The target is a polyketide cyclase/dehydrase from Sordariomycetes.

Target sequence: MSPILSVSTKIEIAASPAIVRSVFLDFARYPQWQPGWNIQPVDANKQPLDLKSGDGLKVNMNGSAHNPVVVENSPASFQWEGSLFGLAKGVHQFHFTPSETTLGNTTFTQGEDFRGLLITLSSPWWNSRKFDLSPWDKFNADLKNEAEKASKQSSEAEH

Starting minibinder sequence: NDDDDAAGGDGGLSLSQLRAMLKDENTPIGLVFSLLVKAMKKYKVTDFTPVVNLMAFLLGMTKKQKALVKEMMQEELKKPDQ

Predicted complex (target, then binder):
Amino acid sequence: MSPILSVSTKIEIAASPAIVRSVFLDFARYPQWQPGWNIQPVDANKQPLDLKSGDGLKVNMNGSAHNPVVVENSPASFQWEGSLFGLAKGVHQFHFTPSETTLGNTTFTQGEDFRGLLITLSSPWWNSRKFDLSPWDKFNADLKNEAEKASKQSSEAEH
Amino acid sequence: NDDDDAAGGDGGLSLSQLRAMLKDENTPIGLVFSLLVKAMKKYKVTDFTPVVNLMAFLLGMTKKQKALVKEMMQEELKKPDQ
Repeated sequence: MSPILSVSTKIEIAASPAIVRSVFLDFARYPQWQPGWNIQPVDANKQPLDLKSGDGLKVNMNGSAHNPVVVENSPASFQWEGSLFGLAKGVHQFHFTPSETTLGNTTFTQGEDFRGLLITLSSPWWNSRKFDLSPWDKFNADLKNEAEKASKQSSEAEH
Repeated sequence: NDDDDAAGGDGGLSLSQLRAMLKDENTPIGLVFSLLVKAMKKYKVTDFTPVVNLMAFLLGMTKKQKALVKEMMQEELKKPDQ
């Protein structure tokens, strides 16, 4: 089913897709660089790398908590689907794409695809409007900083 | 300047107009509001911040409009199921 509304942000990160993804999936370290976000597998015995489609998550983004389900966990992307009472659904997406402008770097994309009755009913309002995605831009900038530190430390360890 | 949200935040609605629309299930926003309130009562939801945030995101609400929706939702959630 195609989404009714799609929004996204992106940022260039001076680190490989594998490094960016590894920093992103290290949910336990978020308090050190992104304390507003908490992501945990529902199954405490699951490691983030081993999450697969159908696995539950507990997500809190700046005080907004919900329990989405993983849709994809691959080298290319991590995605989950949330539902608001079955009236709205959103597929939140994180993409770790090799940069087309700088070899070895990552174009990191964070976005969401929305569908459902509430999205349809609200279309007279959002159809021609600019969205405020600044909370996602902040997450992206913080991830950039952390991943670039990890990339620099990895390069120095190969000394 | 007192129009810091004029471009995206005014929405073309006064607070009085928004209140009236939220109470009228024959308007799209009123139906959305009613469906959300009914769902939150059914599932005994106590934290409606994500709901208000989604509404504000989709509808492009000003700070004052968001506060009104939050107040109206709190009022509706205090009412018994009748």

Nothing here was measured; all structures and effects on binding are computed predictions.

## Trial 1: F57R

After F57R, predicted binding to the target is greatly reduced relative to the starting design, the first parent. F57, in helix 4 of the binder, rests against target F114, F131 and L133 and forms a backbone hydrogen bond with target R129. With arginine there, the binder cannot be placed reliably on the target. A charged side chain is probably a poor substitute for an aromatic ring among these nonpolar neighbors. The parent is kept.

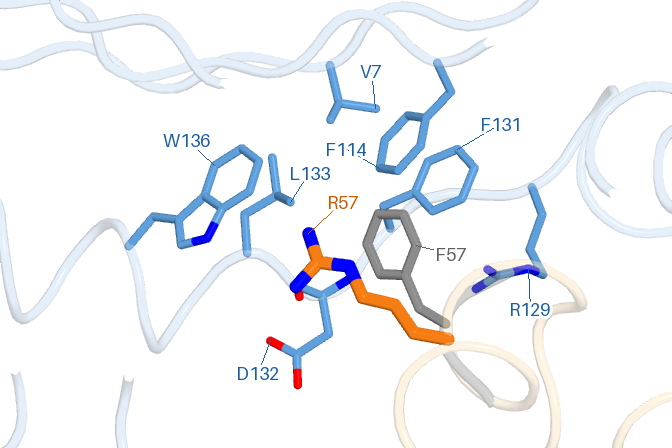
F57R laid onto the parent's pose near target F114, R129, F131 and L133, with the old side chain gray, the new one orange and target residues blue. Only one of the repeated predictions is pictured each time, with dashes for its possible hydrogen bonds; some don't hold up in repeat predictions, and the text doesn't count them.

## Trial 2: D10V

With D10V, modelled binding gets much better. The binder's D10 lies in a loop and has no steady contact with the target, whereas V10 sits against target W125. Aspartate is costly to strip of water, while valine can cover part of an indole ring without that penalty, which plausibly explains the gain. The D10V variant becomes the parent.

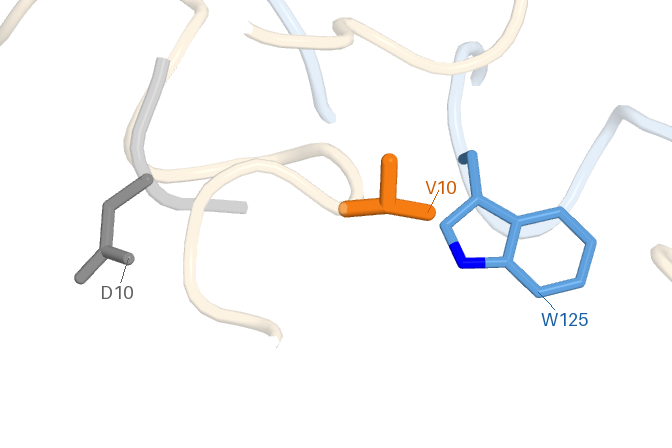
D10V beside target W125, with the old binder laid onto the new pose.

## Trial 3: F57R

As a result of F57R, now made alongside V10, predicted affinity decreases sharply. In this parent, F57 touches target V7, F114, F131 and L133 and retains its backbone hydrogen bond to target R129. Arginine again leaves no dependable bound arrangement. The valine in the loop apparently cannot make up for disrupting this hydrophobic patch, and the swap is dropped.

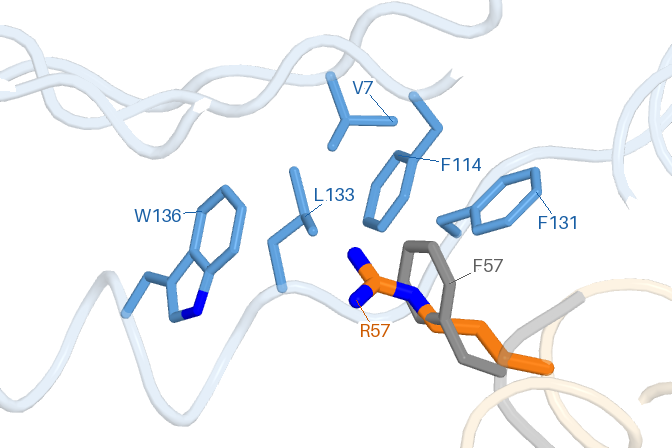
F57R among target V7, F114, F131, L133 and W136.

## Trial 4: M61I

M61I, compared with the parent, is predicted to reduce affinity for the target. Neither methionine nor isoleucine makes a lasting target contact from this binder loop position, although nearby binder L58 loses its contact with target S122. A side chain that branches close to the backbone might shift the end of helix 4, but the contacts do not establish a cause. M61 stays.

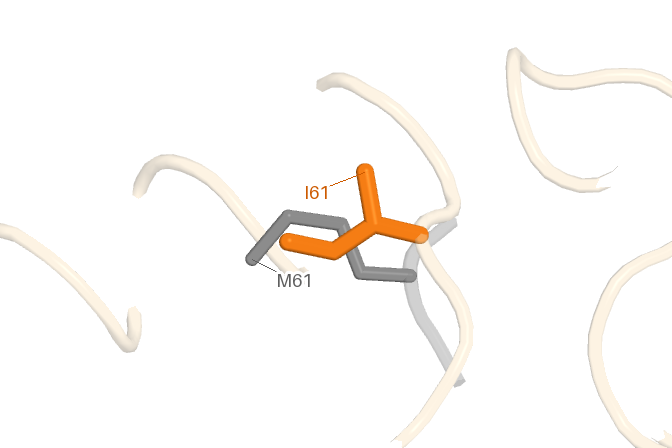
M61I, with no target residue close enough to be drawn.

## Trial 5: L58A

Next to the parent, the L58A variant is expected to bind the target far worse. Binder L58, in helix 4, fits against target I119, S122 and W126 and makes a backbone hydrogen bond to target R129. The alanine variant yields no trustworthy complex. Because alanine is nonpolar and well suited to a helix, the likely problem is the loss of the bulk with which leucine fills this site. The parent stands.

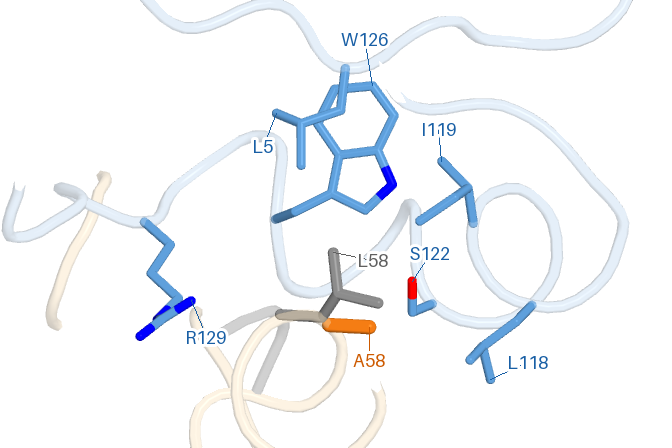
L58A with target L118, I119, S122, W126 and R129.

## Trial 6: I29W

Computed binding after I29W is much weaker than the parent's. I29, in binder helix 3, leans on target W125. Tryptophan keeps that contact and also reaches target S122, but farther along the helix, binder L36 parts from target F85. The large ring may push the helix out of its preferred position, so that a local gain costs packing elsewhere. Isoleucine is retained.

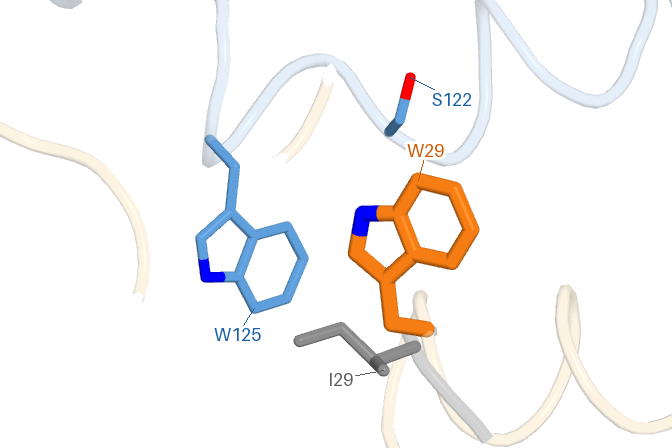
I29W next to target S122 and W125.

## Trial 7: P28E

When it comes to P28E, predicted binding stays about where it was. P28, in binder helix 3, touches target W125, and glutamate lies against target P124 instead. Tolerance of so different a side chain suggests a position at the rim of the interface, where a charge can remain in water. With no clear advantage, the swap is not carried forward.

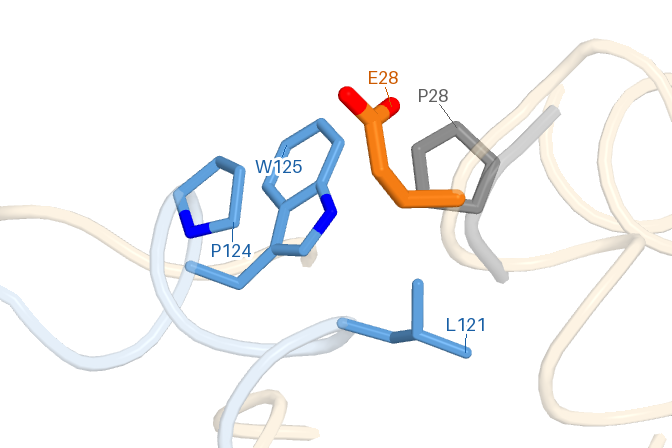
P28E near target L121, P124 and W125.

## Trial 8: Y43N

Following Y43N, modelled affinity holds at roughly the parent's level. Both tyrosine and asparagine reach target F85 from this position in binder helix 3, although the variant loses the contact between binder L36 and F85. The tyrosine ring seems dispensable. The same L36 contact disappears with I29W, so its loss alone is unlikely to explain that trial's large drop. The parent is unchanged.

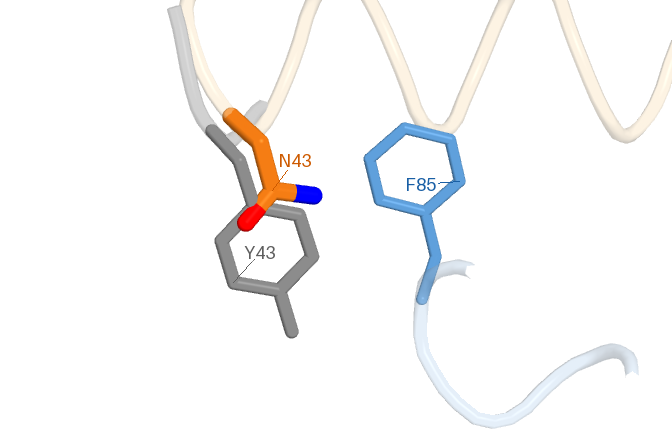
Y43N beside target F85.

## Trial 9: L36Q

L36Q is predicted to reduce affinity greatly compared with the parent. From binder helix 3, L36 spans target L84, F85 and L118; glutamine trades these for target L87. Binder M40 and V51 also lose touch with target F85, and binder L58 loses its backbone hydrogen bond to target R129. A polar amide in this oily cluster appears to unsettle both helix 3 and helix 4. Leucine stays.

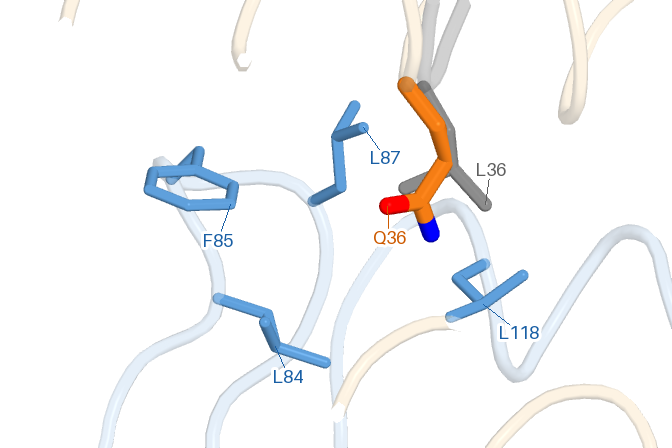
L36Q among target L84, F85, L87 and L118.

## Trial 10: L58Q

Beside the parent, the L58Q variant binds far worse in the prediction. Leucine's packing against target I119, S122 and W126 gives way to a complex with no well-defined arrangement. Glutamine supplies much of the bulk that alanine lacks, but it ends in a polar group. Together, the two swaps suggest that binder position 58 needs both size and nonpolar character. The swap is discarded.

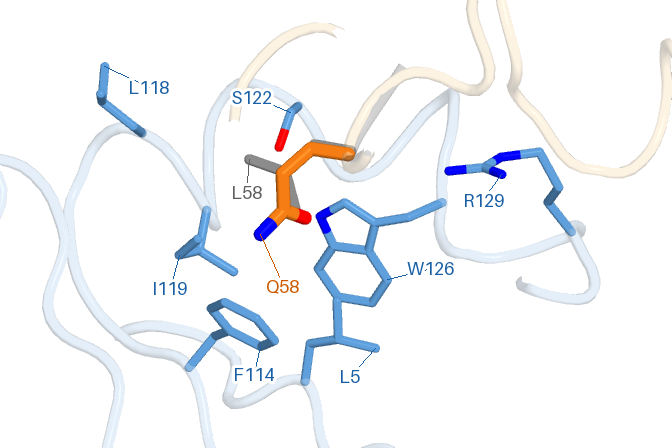
L58Q laid onto the parent's pose near target L118, I119, S122, W126 and R129.

## Trial 11: L59F

After L59F, predicted binding to the target is greatly improved. L59, in binder helix 4, contacts target W125, and phenylalanine keeps that partner while adding target S122. Its neighbors adjust as well: binder F57 gains target L5 and gives up target L133, and binder L58 gains target L118. In helix 3, binder I29 leaves W125. The broad aromatic ring probably suits the tryptophan better and helps seat helix 4. This variant, carrying D10V/L59F, becomes the parent.

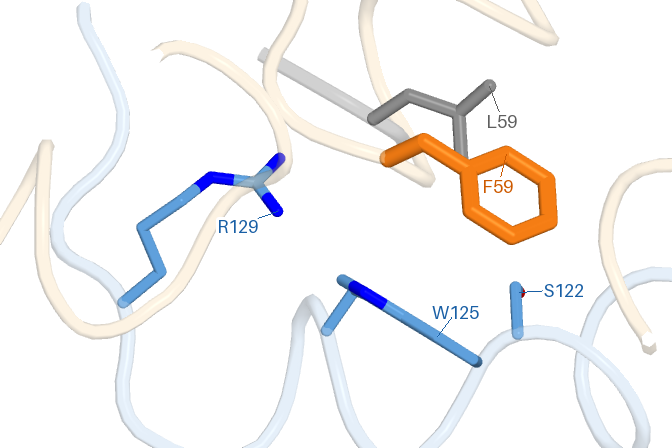
L59F with target S122, W125 and R129.

## Trial 12: L54R

With L54R, computed binding gets worse than that of the new parent. L54, in binder helix 4, only grazes target L84, A88, F114 and L118. Arginine makes firmer contact with L84 and F114, but binder V51 loses its hold on L84. The long side chain may crowd its neighbor while bringing a charge to a largely nonpolar surface. L54 is kept.

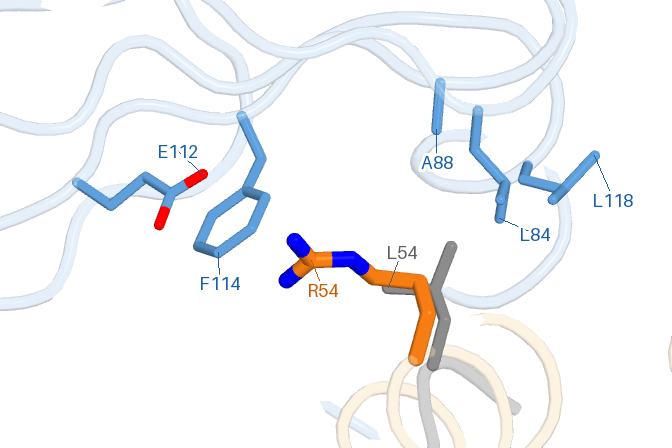
L54R near target L84, A88, E112, F114 and L118.

## Trial 13: F57W

As a result of F57W, expected affinity decreases. Tryptophan preserves the binder phenylalanine's contacts with target L5, F114 and F131, along with the backbone hydrogen bond to target R129. Elsewhere in helix 4, however, binder V51 separates from target L84 and binder L58 from target L118. The site seems to accept another aromatic residue more readily than arginine, but the larger ring may lift the helix. Phenylalanine remains.

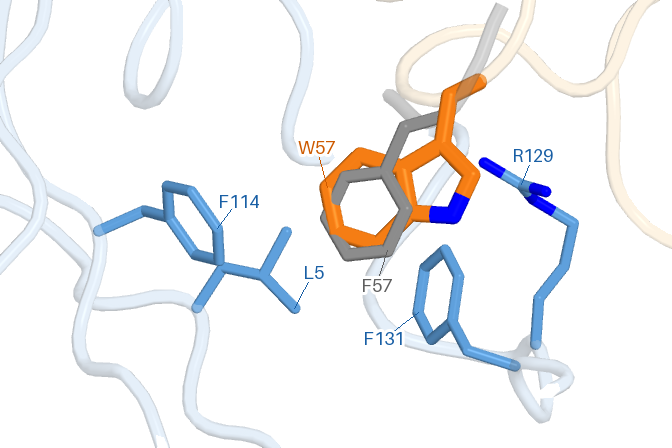
F57W among target L5, F114, R129 and F131.

## Trial 14: V32F

V32F, compared with the parent, is predicted to lower affinity. V32, in binder helix 3, nestles against target L118 and L121, while phenylalanine keeps L118 and exchanges L121 for target S122. Helix 4 is affected too, as binder V51, F57 and L58 lose target F85, L5 and L118, respectively. Both side chains are hydrophobic, so excess size is the likelier cause. The parent stands.

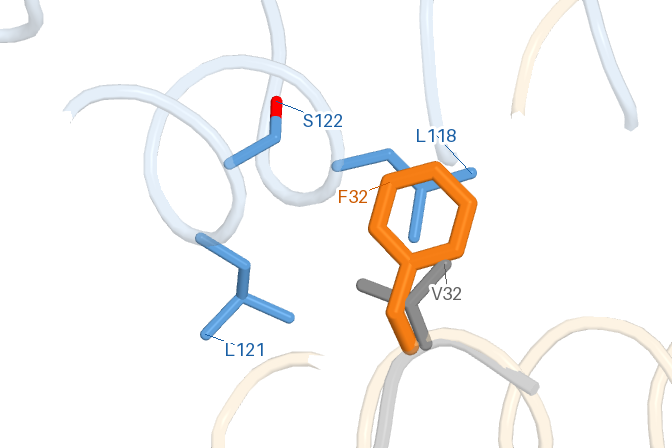
V32F beside target L118, L121 and S122.

## Trial 15: L58E

Next to the parent, the L58E variant is modelled to bind far worse. Binder L58 now lies against target L118, I119 and S122, still with its backbone hydrogen bond to target R129. With glutamate, no convincing binding mode emerges. Although R129 offers a positive charge nearby, that presumably cannot repay the cost of burying a carboxylate where leucine fits. The swap is rejected.

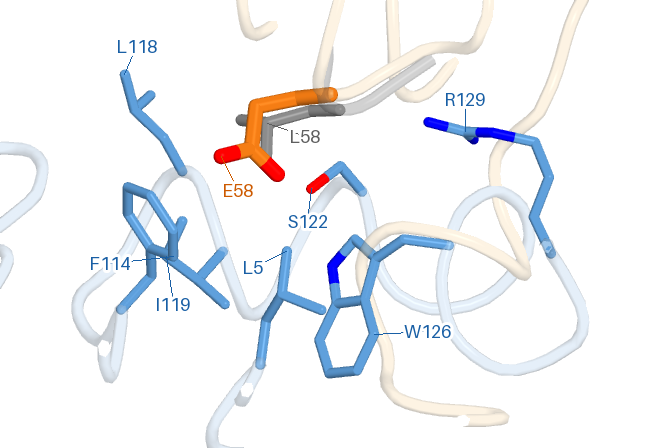
L58E laid onto the parent's pose near target L118, I119, S122 and R129.

## Trial 16: L35F

Predicted binding after L35F is sharply reduced. L35, in binder helix 3, lightly brushes target L87, L117, L118 and L121. Phenylalanine presses more closely on L117 and L121, while binder F57 loses target L5. The ring may prop the surfaces apart, though these modest contact changes do not fully explain so large a drop. Leucine is retained.

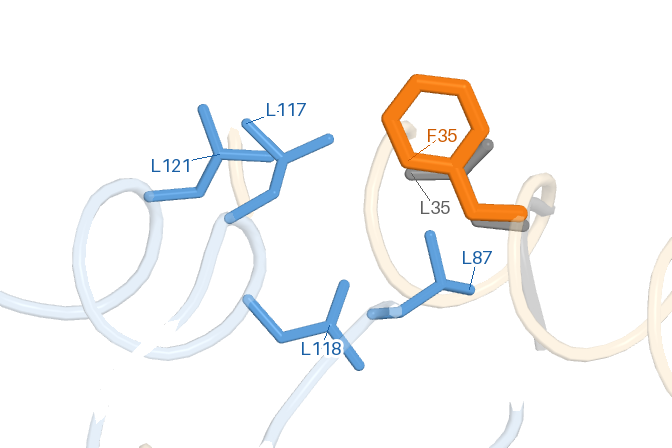
L35F among target L87, L117, L118 and L121.

## Trial 17: M40W

In the case of M40W, modelled binding gets worse. M40, in binder helix 3, rests on target F85. Tryptophan touches both F85 and target L84, but binder L36 and V51 both lose contact with F85. A rigid indole probably disturbs packing that flexible methionine can share with its neighbors. The swap is not adopted.

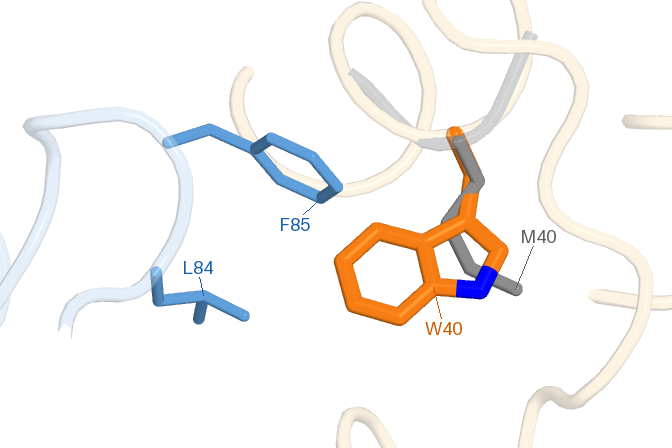
M40W next to target L84 and F85.

## The resulting design

The best design in the series carries D10V/L59F and is predicted to bind far better than the starting design.

Final sequence: NDDDDAAGGVGGLSLSQLRAMLKDENTPIGLVFSLLVKAMKKYKVTDFTPVVNLMAFLFGMTKKQKALVKEMMQEELKKPDQ

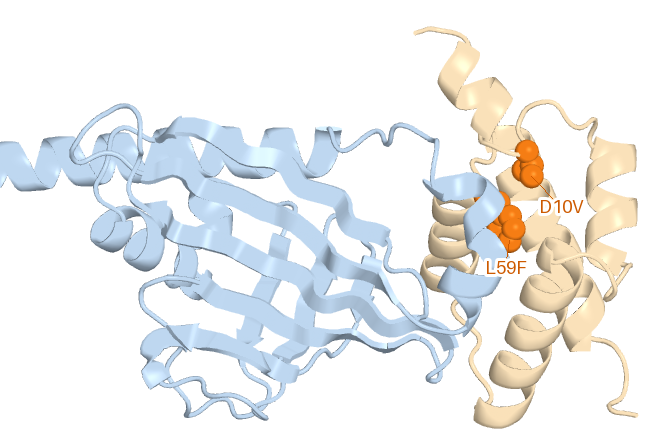
The whole final complex, with the target pale blue, the binder pale orange and the side chains changed by D10V/L59F shown as orange spheres.

## What the target wants

The predictions favor a closely fitted hydrophobic face built from binder helices 3 and 4. In helix 4, they favor phenylalanine at position 57, against target L5, F114 and F131, and leucine at 58, against target L118, I119 and S122. Both positions also form backbone hydrogen bonds with target R129. Around target W125, the preferred binder residues are an aromatic phenylalanine at 59 and a nonpolar valine at loop position 10.

In binder helix 3, the predictions favor a compact valine at 32, facing target L118 and L121, and a nonpolar leucine at 36, between target F85 and L118. A flexible methionine at binder position 40 shares F85 with binder L36 and V51. Binder positions 28 and 43 look more permissive, each accepting the polar replacement tried.

The changes to avoid, on these predictions, are polar or charged side chains at binder positions 36, 54, 57 and 58, a shortened side chain at 58, and bulkier aromatic residues at 29, 32, 35, 40 and 57. Isoleucine at binder position 61 is also disfavored, despite making no steady target contact. Among the swaps tried, a larger aromatic side chain improves predicted binding only at position 59, so any added contact should be weighed against the packing it disturbs elsewhere.